# Tuning a minibinder against the sarcosine oxidase gamma subunit

The target is the gamma subunit of sarcosine oxidase from Pseudomonadota.

Target sequence: MHDLIPITPLGGQAPRVDTVGAVTVTEVTDRALASVAARMGAEKAAGETLSKTIGAQAPAPSRLAGDTLSAFWTGPDQWMIEAPIDTHEDLAKQLVAAFGSTASATEQTDAWCRFDLSGPHLPQVMEILCPVDTHIWRGGEATRTSIDHLGCFLLCRDPQTFSVIGPRSSAGSLHHALLTACRAAL

Starting binder sequence: GLSRQEMHEAVMTFMFDQSEKILEWIRSVIRKAGDSEEARRSLLRVAARYLEEDNYERLRRFLERS

Here is the predicted structure of the unmutated complex.
Amino acid sequence: MHDLIPITPLGGQAPRVDTVGAVTVTEVTDRALASVAARMGAEKAAGETLSKTIGAQAPAPSRLAGDTLSAFWTGPDQWMIEAPIDTHEDLAKQLVAAFGSTASATEQTDAWCRFDLSGPHLPQVMEILCPVDTHIWRGGEATRTSIDHLGCFLLCRDPQTFSVIGPRSSAGSLHHALLTACRAAL
Amino acid sequence: GLSRQEMHEAVMTFMFDQSEKILEWIRSVIRKAGDSEEARRSLLRVAARYLEEDNYERLRRFLERS
């Protein structure tokens, strides 16, 4: 694997960057992902370990938290953890060590693609894409949603910075939907 | 009652994870919101928009047994 030329989710050798008006849509390829799910009876301990791992309180439903290592809520007692890939190529393995018997950890990096949108007027773009009312979002929100019939996570870092995480195999369709919505709304 | 965001989160979570754990979680969300018939009906109205018929019926039947 590492002896081969890496290919981005969109099938290129470099991440895409596209601009529509004042909004930039960036293919993000430098983040590792892993899912953590608490084992039955260990939910409190798993939440405490997650909080230590990300340096912030474990995210509640519809929330994200953390900094260099960050997490967002994906279901009851379950989170997706993000980390820089260059220092966390084996993120799930590190999480197995940290959580021990309190949670399972599953590698997710190659299951997903991610696009970051930055700029003004992002709630108007999101209105076209999904049923979530993002006009009231101020930063720290994360939710599952449907974009172009794809199961995605929508994250708001602040009102001018959103992340969309969707199935890697559908990166082309997702990217097209995002650009089309930007062109329609902006 | 349940906010629109809470109902959306519940329905979307179930849409992508139909496990018994999610069903029990949704029941607990309704109970924490006062366990009203109105809250249950409102959630199911949102669910009807997004869920396939089999999954909608499974959620409906599970919630009616609470």

All structures and effects on binding described here are computed, not measured.

## K21V

Suppose K21V is introduced into the starting binder, the first template. What happens to binding?

Result: It is predicted to weaken, so the template stays. In binder helix 2, K21 rests against target P76 and hydrogen-bonds to its backbone. Valine's short, nonpolar side chain cannot make that bond and only grazes P76, which probably explains the loss.

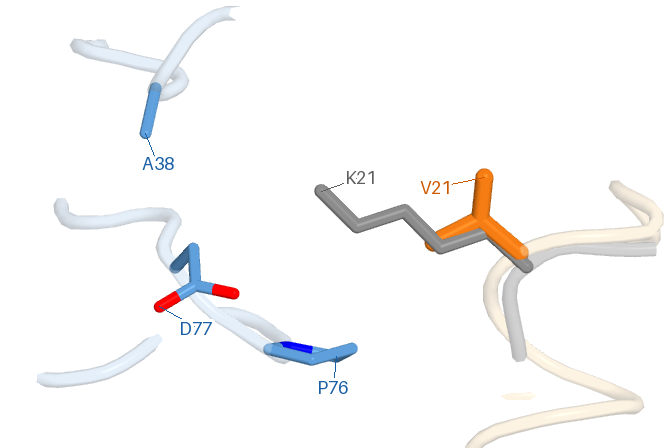
K21V near target A38, P76 and D77, with the old side chain gray, the new one orange and target residues blue. Here and below, any dashes link polar atoms that lie close in one sampled model; the discussion ignores those that don't recur across predictions.

## H8Q + E9L + W25V

Would this variant hurt the binder's grip?

Result: Yes, predicted binding weakens greatly, and the template stays. In helix 1, H8 touches target V132, while E9 hydrogen-bonds to target S62 and T143. In helix 2, W25 lies against target W73 and P76. The variant cannot be placed reliably, and no single mutation can be blamed.

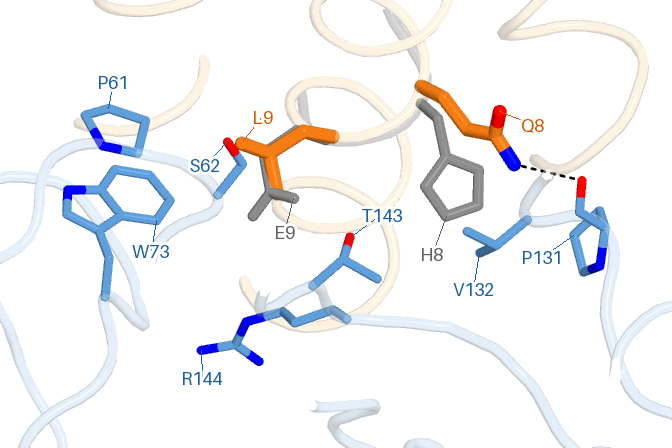
E9L and H8Q near target S62, W73, V132 and T143.

## Q18P + K21R + S36V

True or false: these mutations cost some binding.

Result: False; predicted binding improves, and this becomes the template. R21 keeps the bond to target P76's backbone and, in the new template, also bonds to target Q78. Arginine's broad guanidinium group may help by bridging them. Binder positions 18 (loop) and 36 (helix 3) make no lasting target contact, but could contribute indirectly.

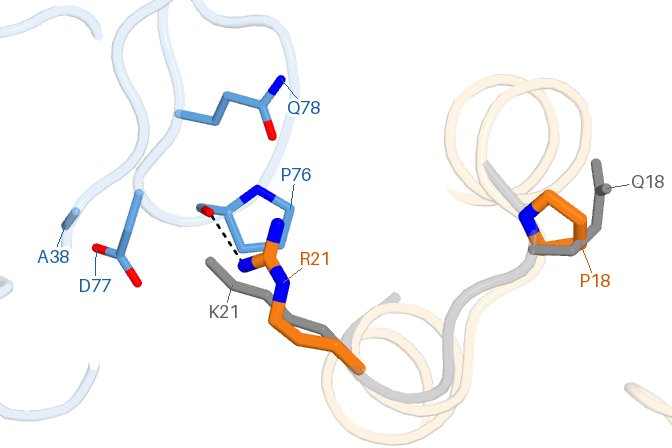
K21R and Q18P, shown with target P76, D77 and Q78.

## R4P

Suppose R4P is introduced. How does binding respond?

Result: It is expected to improve, and R4P joins the template. R4, early in helix 1, only brushes target P131, and proline has no stable contact, so contacts do not explain the gain. Proline often suits a helix's first turn and may steady it.

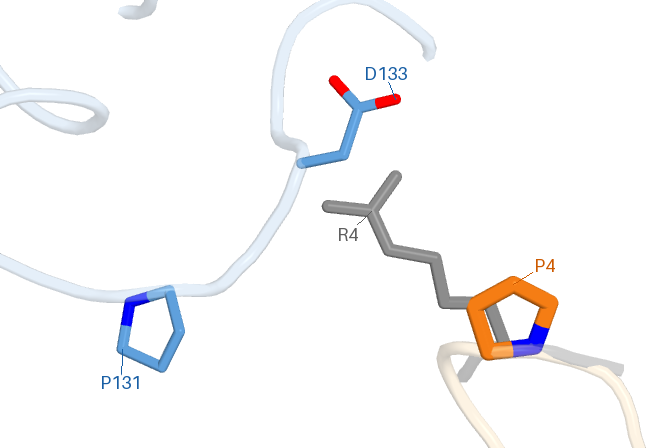
R4P near target P131 and D133.

## Q5V + R21K

Would this pair loosen the binder's hold?

Result: Yes, modelled binding falls sharply, and the template stays. In helix 1, Q5 hydrogen-bonds to target S62 and T143, which valine's side chain cannot do. K21 keeps the bond to target P76 but loses Q78. Either loss of polar contact could contribute.

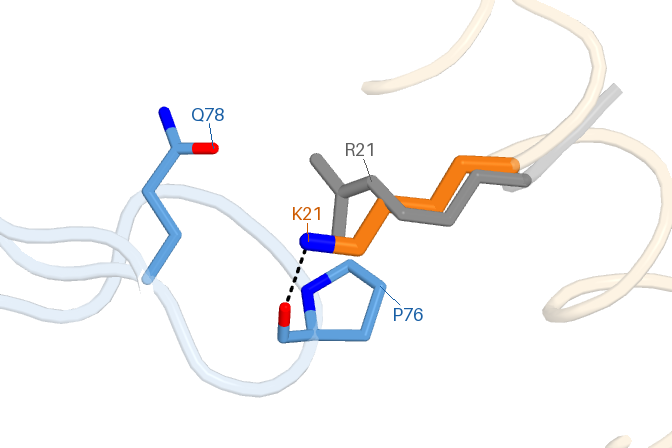
R21K beside target P76 and Q78.

## E9M + R21D + W25M

True or false: this variant gives up some binding.

Result: True; a large loss is predicted, and the template stays. No dependable bound arrangement emerges. The mutations remove the carboxylate that bonds to target S62 and T143, reverse the charge facing target P76 and Q78, and take away the ring against target W73. Any of these might matter.

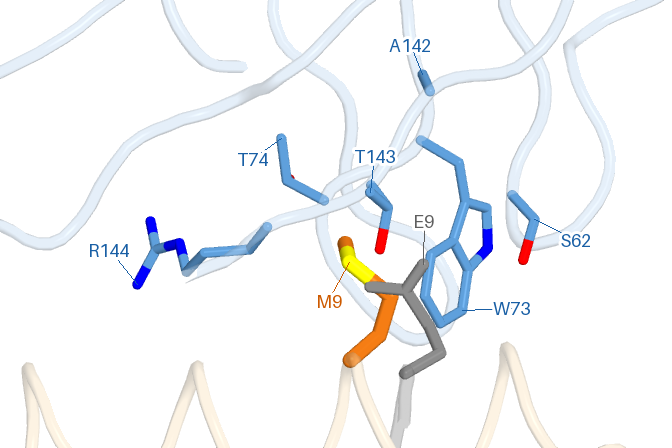
E9M among target S62, W73, T143 and R144.

## H8V + W25Y

Suppose both mutations enter the template. What happens to binding?

Result: It is predicted to weaken greatly, so neither is kept. H8 fits against target P131, V132 and T145 and bonds to the backbone of target R144, whereas valine merely skims P131. Y25 preserves contact with target W73 and P76, making H8V the likelier cause, though it is not isolated.

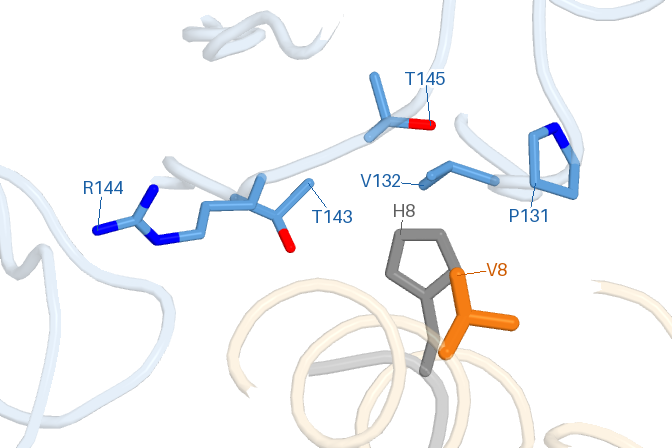
H8V near target P131, V132, R144 and T145.

## E9K + T13I

Would this variant hurt the grip on the target?

Result: Yes, expected binding drops steeply, and the template stays. Lysine replaces E9's hydrogen-bond acceptor with a positively charged donor. T13, also in helix 1, only lightly meets target W73, T74, G75 and R144. The variant's placement is too uncertain to describe new contacts.

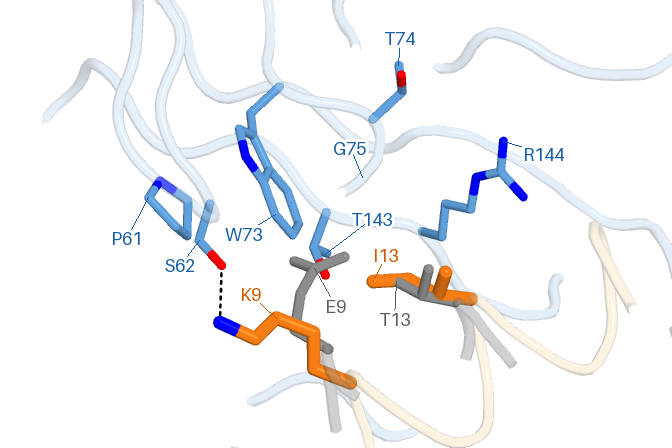
E9K and T13I near target S62, W73, T143 and R144.

## E9K

True or false: E9K alone costs binding.

Result: True; the predicted loss is large, and the template stays. Again there is no reliable complex, so E9K is damaging even without T13I. Lysine cannot accept hydrogen bonds from target S62 and T143, and nearby target R144 may repel its charge.

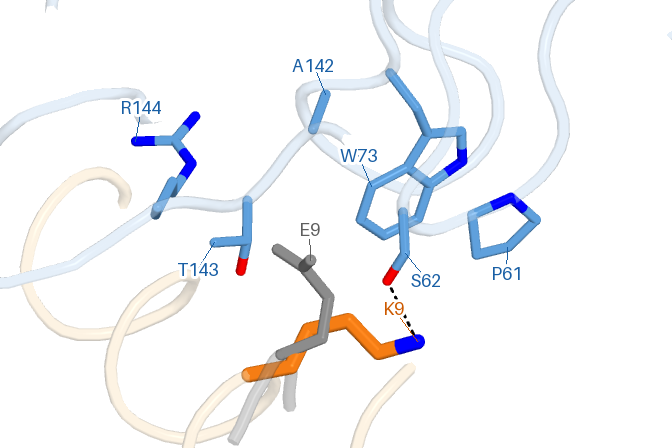
E9K among target S62, W73, T143 and R144.

## H8V + T13V

Suppose valine takes both positions. How does binding fare?

Result: It is predicted to be much weaker, so the template stays. V13 settles against target W73 and R144, but V8 again lacks histidine's backbone bond and most of its packing. Binder Q5 also loses its bonds to target S62 and T143. The added nonpolar contact apparently cannot compensate.

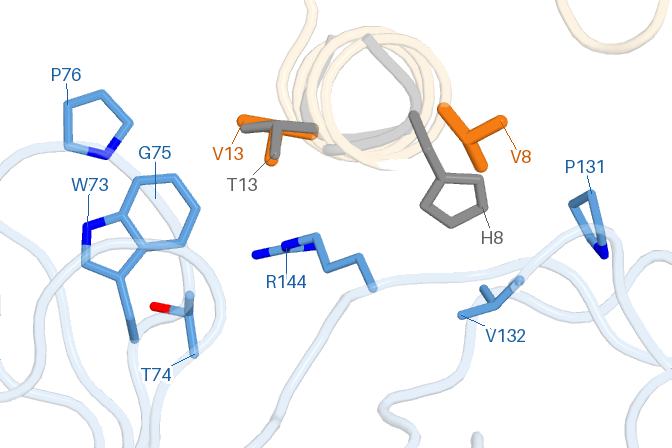
T13V and H8V near target W73, P131, V132 and R144.

## H8R + M12Y

Would these mutations weaken the binder's hold?

Result: Yes, severely in the prediction, and the template stays. R8 bonds to target T143 and the R144 backbone but leaves P131, V132 and T145. In helix 1, Y12 touches target R144 and T145, as methionine does. Binder Q5 loses its hydrogen bonds, so the larger side chains may disturb the local fit.

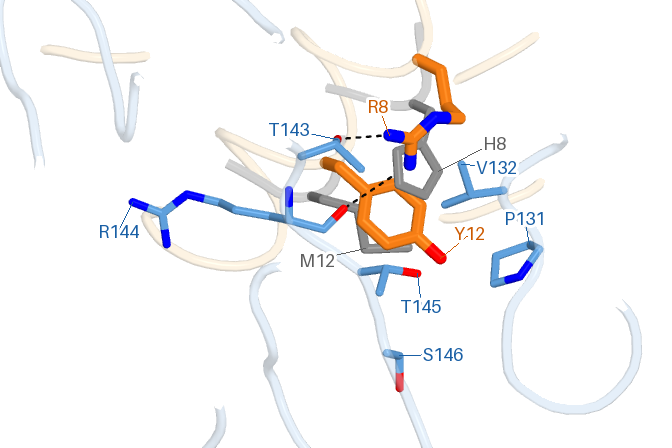
H8R and M12Y near target V132, T143, R144 and T145.

## E9Q + F16M + R21L

True or false: this combination costs binding.

Result: False; predicted binding holds about steady, and the template is unchanged. Q9 still bonds to target S62 and T143, suggesting that hydrogen bonding matters more here than negative charge. In helix 1, M16 extends F16's contact with target G151 to W112, R144, C152 and F153. That may offset the bonds lost at binder positions 5 and 21.

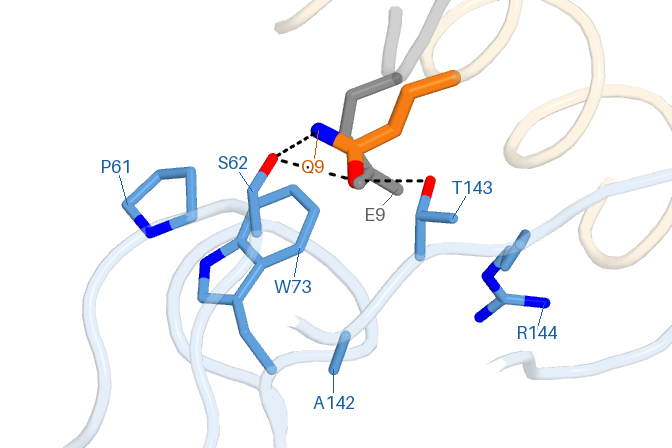
E9Q among target S62, W73, T143 and R144.

## F16Y + Y50T

Suppose this pair is introduced. What happens to binding?

Result: It is predicted to improve, and both mutations join the template. Y16 stays against target G151, and its added hydroxyl allows a hydrogen bond to target S146. In helix 3, T50 gives up tyrosine's contact with target P131. The new bond is a plausible source of the gain, but neither mutation is tested alone.

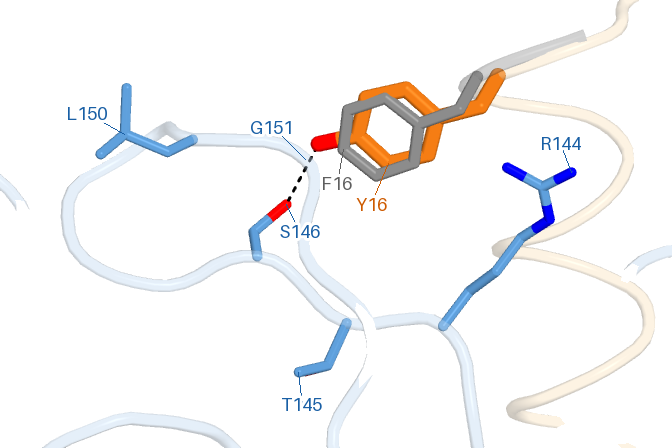
F16Y near target S146, L150 and G151.

## Q5S + T13L

Would this variant hurt the binder's grip?

Result: Yes, computed binding is far weaker, and the template stays. Serine is polar but apparently too short to reach Q5's partners, target S62 and T143. L13 gains contact with target W73 and R144, while binder E9 loses the template's bond to the R144 backbone. Either mutation could be responsible.

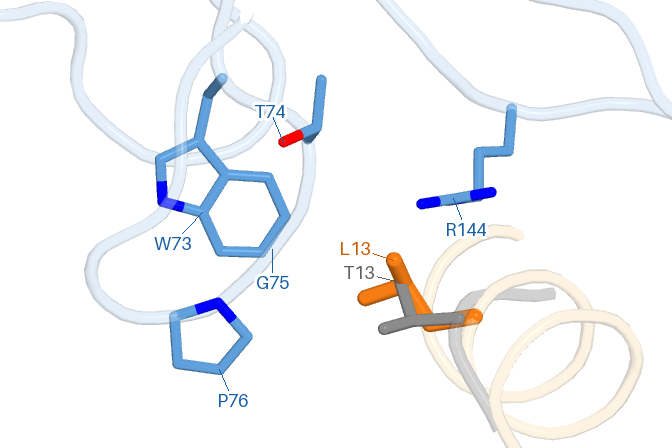
T13L near target W73, G75 and R144.

## E9Y + T13M + Y16L

True or false: these mutations reduce binding.

Result: True; a large drop is expected, and the template stays. Y9 lies against target P61, S62, W73 and T143, trading glutamate's bonding network for a bond to the S62 backbone. M13 meets target W73 and R144, L16 cannot bond to target S146, and binder Q5 loses its bonds. Extra packing seems a poor substitute for these polar contacts.

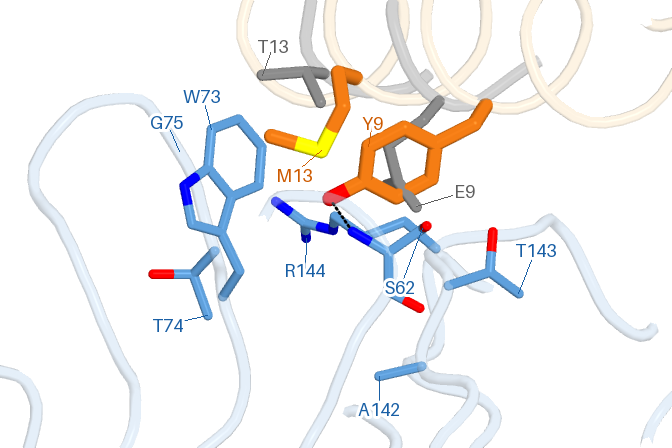
E9Y and T13M near target S62, W73, T143 and R144.

## R4P + F16Y + Q18P + K21R + S36V + Y50T

The best design carries these mutations and is predicted to bind far better than the start, with a confidently modelled interface.

Final binder sequence: GLSPQEMHEAVMTFMYDPSERILEWIRSVIRKAGDVEEARRSLLRVAARTLEEDNYERLRRFLERS

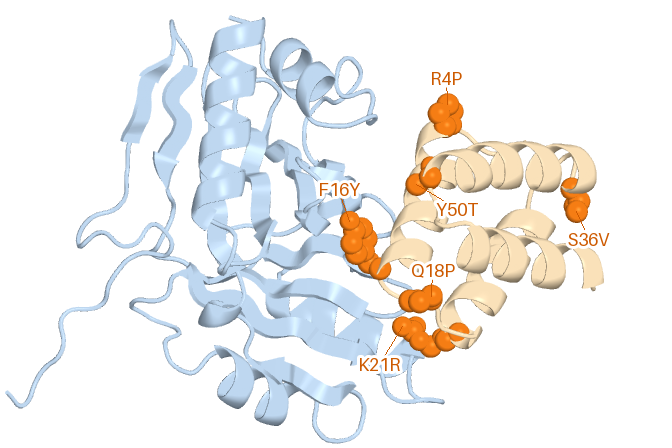
The final complex, with the target pale blue, the binder pale orange and side chains that differ from the start as orange spheres.

## What this target wants from a binder

In binder helix 1, the predictions favor well-placed hydrogen bonds. Q5 and E9 reach target S62 and T143, and glutamine at position 9 is tolerated in one combination. H8 combines ring packing with a bond to target R144's backbone. Flexible, nonpolar M12 lies along target R144 to S146, while Y16 offers a ring to target G151 and a hydroxyl to S146.

In helix 2, they favor a long hydrogen-bond donor, R21, facing target P76 and Q78. Hydrophobic I22 and W25 cover P76, with W25 also meeting target W73. Proline at binder position 4 is favored despite making no lasting contact.

The predictions argue most directly against E9K and K21V, each tested alone. Shortening Q5, replacing H8, M12 or W25, and putting hydrophobic residues at 9 or 13 also fare poorly, but only in combinations, so their individual costs remain uncertain.